Designing an antibody Fv against a minor tail protein

The target is a minor tail protein, or possibly one domain of it. Its binding site is made largely of loops, flanked by helices and strands.

Target sequence: MKFSGDYLYRARVVAYPEGSHHDVDYGGEIHTEPVPGWRPPGWRPEGNYIDIMNTDEFVWPVTNQVYASRTTAKKRADLLESFGATAVVERSSRIEWPEEAAS

Starting Fv: VH: QVQLQESGGGLVNLGGSMTLSCVASGFTFSSYDMSWVRQTPEKTLELVAAIDRNSKFTYYPDTLKGRVTISRDNAKKTLYLQMSSLNFEDTALYYCARARSWHSPMDYWGQGTTVTVSS VL: DIELTQSPPSLPVSLGDQVSISCRSSQSLEFLDLEIGLHWYLQKPGQSPKLVIYKVSNRFSGVPDRFSGSGSGTDFTLKISRVAAEDLGLYFCSQNMGKSWTFGSGTKLEIK

Structure prediction before any mutation:
Amino acid sequence: MKFSGDYLYRARVVAYPEGSHHDVDYGGEIHTEPVPGWRPPGWRPEGNYIDIMNTDEFVWPVTNQVYASRTTAKKRADLLESFGATAVVERSSRIEWPEEAAS
Amino acid sequence: QVQLQESGGGLVNLGGSMTLSCVASGFTFSSYDMSWVRQTPEKTLELVAAIDRNSKFTYYPDTLKGRVTISRDNAKKTLYLQMSSLNFEDTALYYCARARSWHSPMDYWGQGTTVTVSS
Amino acid sequence: DIELTQSPPSLPVSLGDQVSISCRSSQSLEFLDLEIGLHWYLQKPGQSPKLVIYKVSNRFSGVPDRFSGSGSGTDFTLKISRVAAEDLGLYFCSQNMGKSWTFGSGTKLEIK
């Protein structure tokens, strides 16, 4: 994966809406996972969602994916917030390429 | 303790049909999406069919459509697979597997039941 | 259908090695900017597959922190930082996004 800027960006979810997730016990280890069938108030599958996803259930947008631009990460955070999450945009440390650093 | 017990495998004739069953226990069967996955003698894994917890959505690979049916009976906690027009490439170990939701991973797999297609 | 190609198909190792297994999809797994349904399973001889990593980078219950997953788009990687004997076996990536649910070609992790 190649990047042209000095930094990478991601959207991180700080909190999900009440009732959207539940704790699941995996052999003594508790994991917090989306409640199957939960959807944001007023959300419905539109356009070709069902055709593409083969379901009418809500799926959260991807989190922690890395972007080359802050604007793209911000759009992702805004999308998550449109479904009721609280999200922030994080910036990485400065990117250093091995060939440049080695010299 | 989660259990998935497959049955109904065995030797079947070329062109024949089969029905496999998977009985679930140790979890709320009606809250999980279910699937059948087969492992060929070459050890490749292939999804055969999937069904959501309400039997509202099903998935079949294009190569199997028309000769495969997945169904479930939530009251009996049982998943079914019907396959017809069997050919040699259907020889495999057939697993039953569960998933928390439609796009979730298969977090528990049964032990499998072997189907062998012969002439 | 979306094809998943793993490399290498066989990976001989010594215990304690750091290893990486690649899974490449024929199409992007990023649908409508939704969560990526790319998962990793380990099958030990005579056993059923067991979930290791789900949704690209999440370790399943009981999976040691020496396992990590990463990737986006079409390129995904499973890393094991210090291979232990219980890590040996057949690894599969899997995707269950959209209209197509498929498994990778498999990678056998074995002792040299």

Binder residues are labelled VH or VL and numbered sequentially along each chain. None of these binders has been made or tested, so all structures and outcomes are predictions.

At the start, CDR-H2 meets the target loop N54 to E57, and CDR-H3 reaches target V24, E33 and M53 to T55. CDR-L1 lies against target Y49, I52 and M53 and the loop beyond, while CDR-L2 meets target Y26 and E29. Each mutant is built on and compared with the best design so far, called the working design.

1. The binder is modified through VH S31→T, and its predicted affinity holds steady. Neither serine nor threonine keeps a contact with the target from this CDR-H1 position, so the extra methyl group probably has little to act on. The change is not kept.

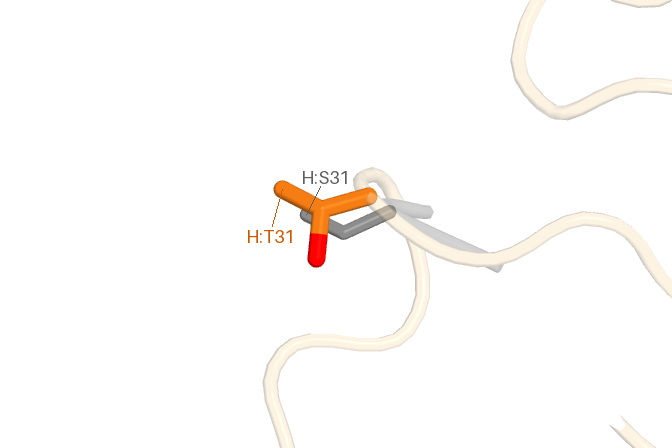
VH S31→T, with the old side chain gray and the new one orange; target residues, blue in the close-ups, are too distant to appear here. Each close-up shows one of several predicted models, with close polar atoms joined by dashes; the description keeps to bonds found in a majority of the models.

2. The predicted binding outcome for VL E30→H with VL S61→H is a wash. In CDR-L1, a hydrogen bond to target Q65 gives way to packing. In CDR-L2, histidine preserves serine's hydrogen bonds to target E29 and the Y26 backbone, and also touches target G27. One hydrogen-bonding side chain seems able to stand in for the other. Neither change is kept.

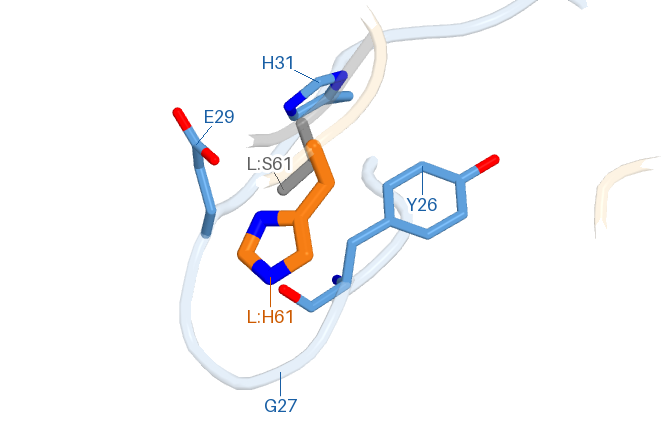
VL S61→H beside target Y26, G27, E29 and H31.

3. Computed against the working design, VH D107→W with VL K99→H is flat for binding. In CDR-H3, aspartate only grazes target Y26, whereas tryptophan rests against target Y26 and H31. In CDR-L3, histidine trades lysine's packing on target D51 for a hydrogen bond to its backbone and contact with target N54. VH T58 and VH H103 lose hydrogen bonds, which may cancel these gains. The pair is dropped.

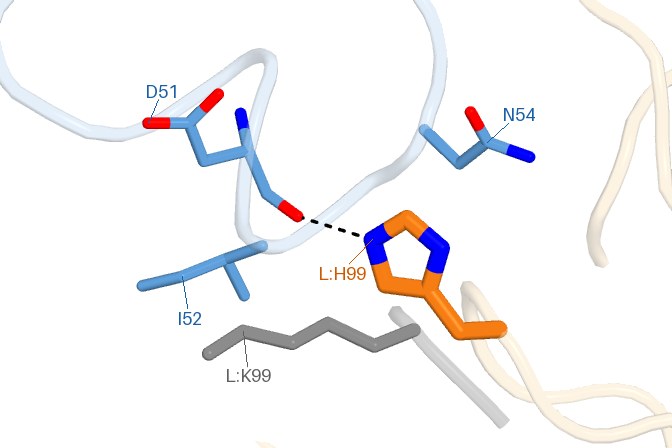
VL K99→H beside target D51, I52 and N54.

4. This mutant carries VH S101→D and VL Y54→L, and its predicted affinity falls. Beforehand, the CDR-H3 serine just brushes target P36, and the framework tyrosine target H31 and E33. The mutant cannot be placed reliably on the target, and such faint contacts do not explain the loss. Both changes are discarded.

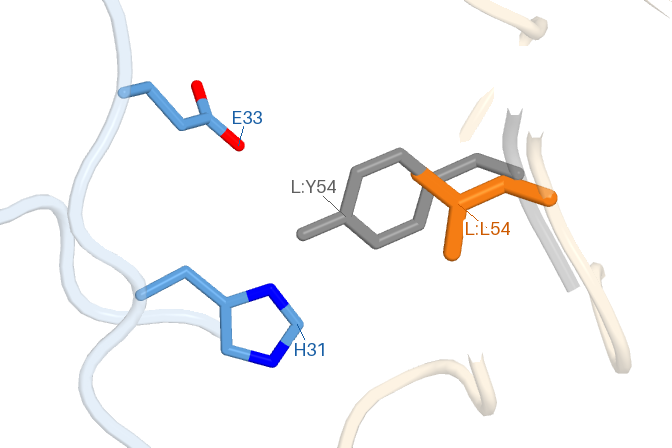
VL Y54→L beside target H31 and E33.

5. For VH K56→S with VL F31→N, the predicted binding outcome is a loss. The CDR-H2 lysine forms a salt bridge with target D56, and the CDR-L1 phenylalanine lies against target I52. The mutant's pose is uncertain, but small neutral polar residues supply neither the charge nor the hydrophobic surface, so either change could be responsible. The working design stands.

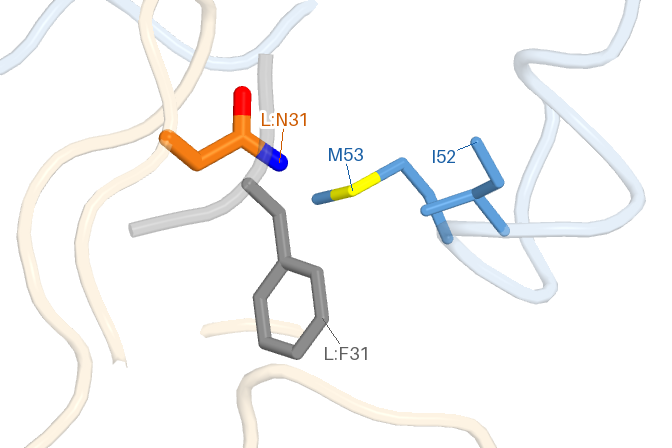
VL F31→N, laid onto the working design's pose, with target I52 and M53.

6. Computed against the working design, VL G98→L is strongly positive for binding. Glycine in this CDR-L3 position scarcely reaches target I52, M53 and N54, while leucine packs against I52. VL F31 also gains contact with target M53, although VL S61 loses its packing against target Y26. The likely benefit is fuller burial of the hydrophobic side of the target helix. This mutant becomes the working design.

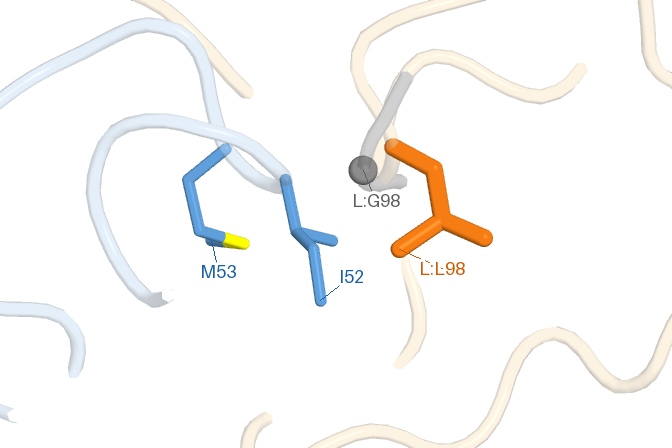
VL G98→L beside target I52 and M53.

7. The binder is modified through VH D107→E and VL K99→R, and its predicted affinity falls sharply. In the working design, the aspartate lies against target Y26 and the lysine shares a backbone hydrogen bond with target I52. No dependable pose emerges for the mutant, so the cause is unclear. Preserving charge does not guarantee a harmless swap, and neither change is kept.

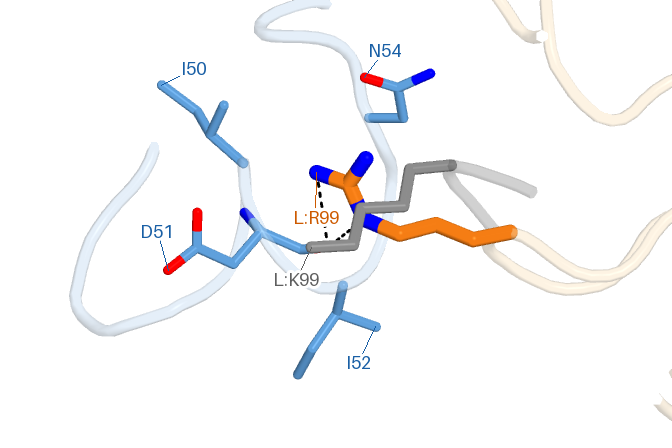
VL K99→R beside target I50, D51, I52 and N54.

8. The predicted binding outcome for VL F31→H is a large loss. Phenylalanine now sits against target Y49, I52 and M53, and the histidine mutant has no trustworthy pose. Histidine is also aromatic but smaller and more polar, which suggests that this patch needs hydrophobic surface as well as a flat ring. Phenylalanine stays.

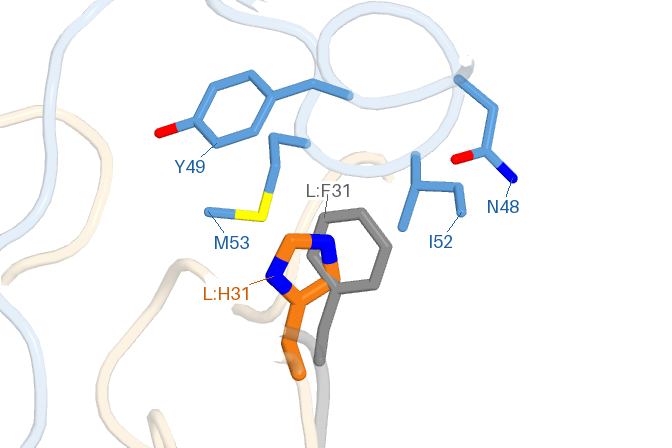
VL F31→H, laid onto the working design's pose, with target N48, Y49, I52 and M53.

9. Computed against the working design, VH Y32→F with VH F57→Y is flat for binding. The CDR-H1 ring goes from grazing target V24 to packing against target Y26. In CDR-H2, tyrosine keeps contact with target T55 and D56, exchanges N54 for E57, and adds a hydrogen bond to D56. That bond may gain little because it replaces bonds to water. The pair is dropped.

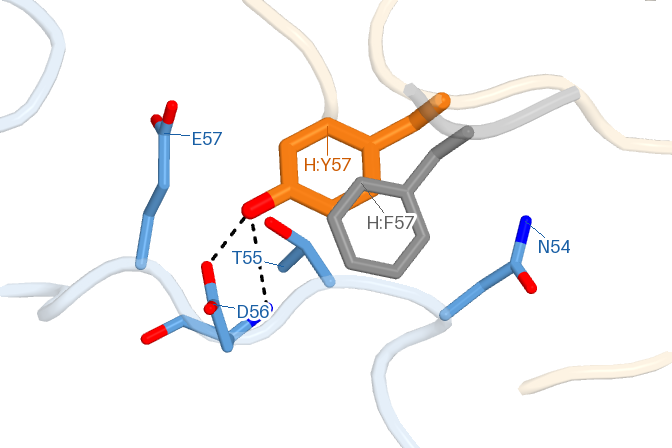
VH F57→Y beside target N54, T55, D56 and E57.

10. This mutant carries VH D33→A and VH R100→L, and its predicted affinity rises. The CDR-H1 position has no lasting target contact before or after. In CDR-H3, arginine's hydrogen bond to target H22 is replaced by leucine packing against target V24 and E33. A nonpolar side chain plausibly suits this strand surface, but the two effects cannot be separated. Both changes enter the working design.

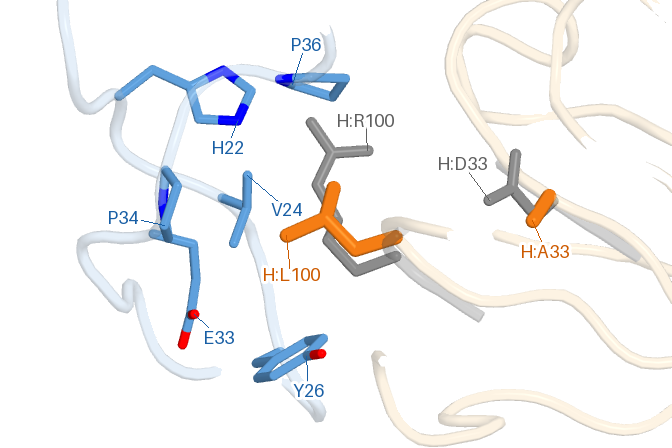
VH R100→L and VH D33→A with target H22, V24, Y26, E33, P34 and P36.

11. For VH D107→E with VL E35→G, the predicted binding outcome is a large loss. Either acid at VH 107 touches target Y26. In CDR-L1, however, glycine loses glutamate's backbone hydrogen bond with target W60 and most of its contact with target V62. VL D33 loses its backbone bond to target V62, and VL F31 and VL L32 leave target Y49. Glycine's flexibility may loosen the loop, although this pair does not isolate it. Neither change is kept.

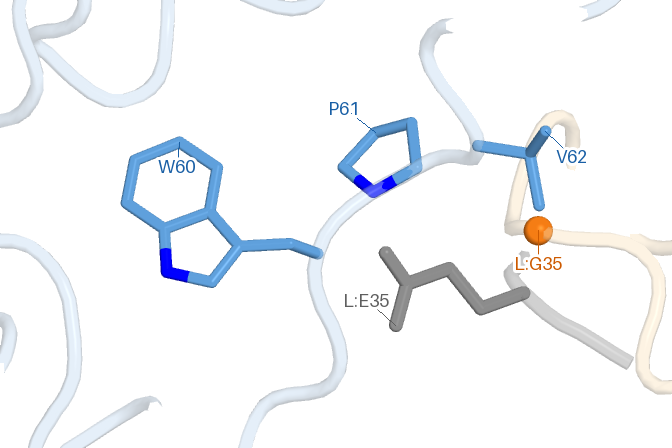
VL E35→G beside target W60, P61 and V62.

12. Computed against the working design, VL L32→E is flat for binding. This CDR-L1 leucine leans on target Y49, whereas glutamate finds no steady partner. The contact appears dispensable, perhaps because VL F31 also covers that tyrosine. The change is not kept.

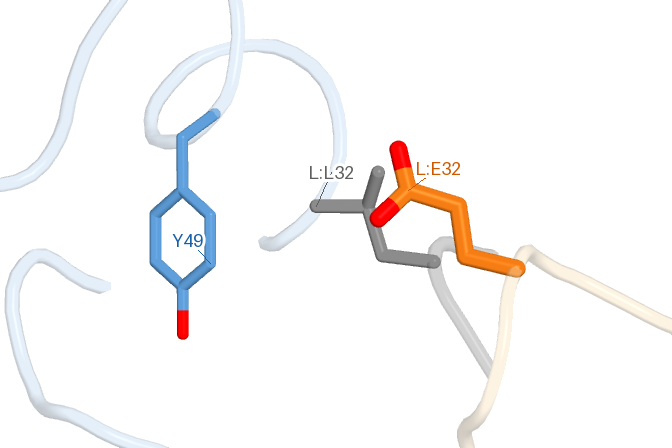
VL L32→E beside target Y49.

13. The binder is modified through VH S31→T and VL N58→Y, and its predicted affinity rises. Either residue at VH 31 only skims target P36. In CDR-L2, tyrosine packs against target N64, which asparagine hardly reaches, and VL F31 gains contact with target N48. Tyrosine is the likelier contributor, since the threonine alone is neutral in mutant 1, though in a different background. Both changes are carried forward.

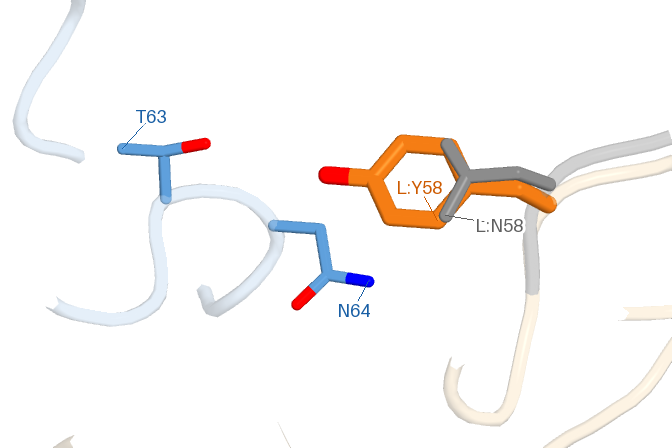
VL N58→Y beside target T63 and N64.

14. The predicted binding outcome for VH H103→G with VL S61→Y is a large loss. Glycine gives up histidine's packing against target T55 and V59, and neighbouring VH W102 loses its hydrogen bond to the target N54 backbone. Tyrosine still touches target E29 but lacks serine's hydrogen bonds to target Y26, E29 and H31. A looser CDR-H3, a crowded CDR-L2, or both could account for this. The working design stands.

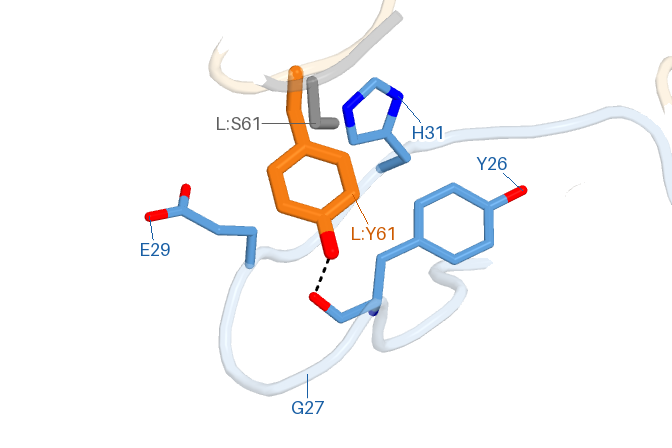
VL S61→Y beside target Y26, G27, E29 and H31.

15. Computed against the working design, the reversion VL L98→G is negative for binding. By now leucine only brushes target I52 and M53, much as glycine does. With glycine, however, VL F31 loses target N48 and Y49, and VH H103 trades packing on target T55 for a hydrogen bond to the M53 backbone. Leucine may therefore help partly by positioning its neighbours, and it stays.

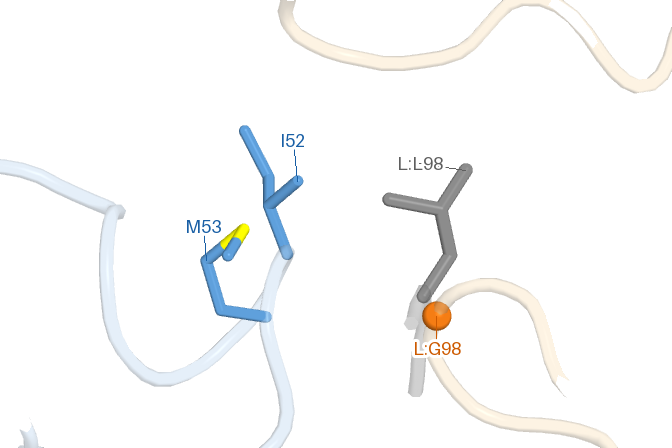
VL L98→G beside target I52 and M53.

16. This mutant carries VH D107→E and VL Y58→Q, and its predicted affinity holds steady. Glutamate maintains the contact with target Y26, while glutamine loses tyrosine's packing on target N64. Hydrogen bonds also go, including that between VL E35 and target W60. Unless the changes offset each other, these contacts are not essential, and the losses in mutants 7 and 11 more likely stem from VL K99→R and VL E35→G. Neither change is kept.

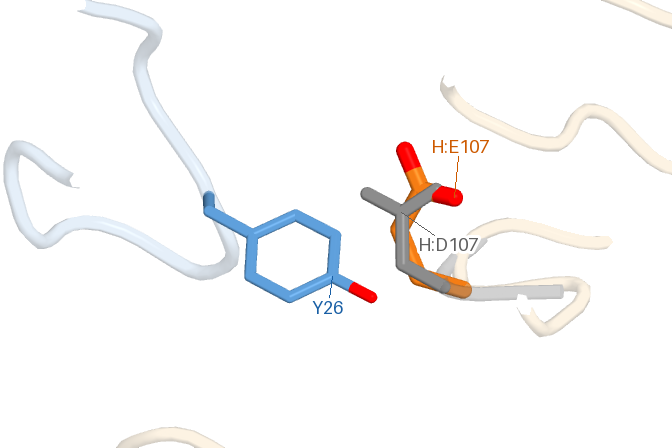
VH D107→E beside target Y26.

The best design overall is mutant 13, which carries VH S31→T, VH D33→A, VH R100→L, VL N58→Y and VL G98→L. It is predicted to bind far better than the start, with moderate confidence in the modelled interface.

Final Fv: VH: QVQLQESGGGLVNLGGSMTLSCVASGFTFSTYAMSWVRQTPEKTLELVAAIDRNSKFTYYPDTLKGRVTISRDNAKKTLYLQMSSLNFEDTALYYCARALSWHSPMDYWGQGTTVTVSS VL: DIELTQSPPSLPVSLGDQVSISCRSSQSLEFLDLEIGLHWYLQKPGQSPKLVIYKVSYRFSGVPDRFSGSGSGTDFTLKISRVAAEDLGLYFCSQNMLKSWTFGSGTKLEIK

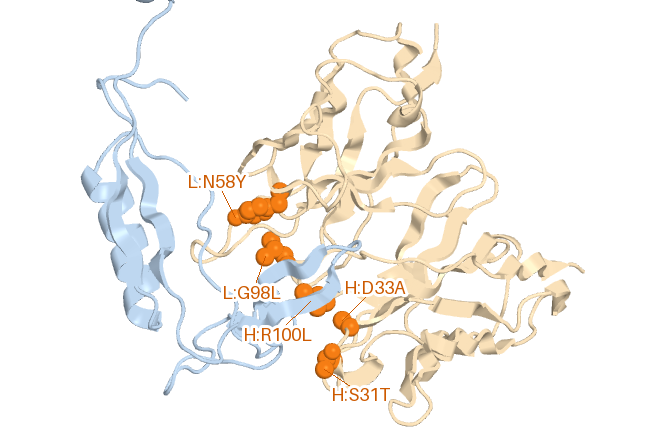
The final complex, with the target pale blue, the binder pale orange, and side chains that differ from the start as orange spheres.

The predictions favor, above all, hydrophobic cover for target Y49, I52 and M53, with phenylalanine at VL 31 and leucine at VL 98. Single changes support both choices. Paired changes favor leucine at VH 100, against target V24 and E33, together with alanine at VH 33. They also point to tyrosine at VL 58, although glutamine appears tolerated there.

Around this core, the modelled interface retains salt bridges from VH R53, VH K56 and VL D33 to target E57, D56 and R76, respectively. The rings of VH F57, W102 and H103 gather around target T55, and CDR-L1 pairs with the target backbone at W60 and V62. VL 61 seems best served by a side chain that keeps its hydrogen bonds, such as serine or histidine.

The predictions argue against polar residues at VL 31 and glycine at VL 98. Less firmly, because the evidence comes from pairs, they disfavor glycine at VL 35 or VH 103, tyrosine at VL 61, arginine at VL 99, and VH S101→D combined with VL Y54→L.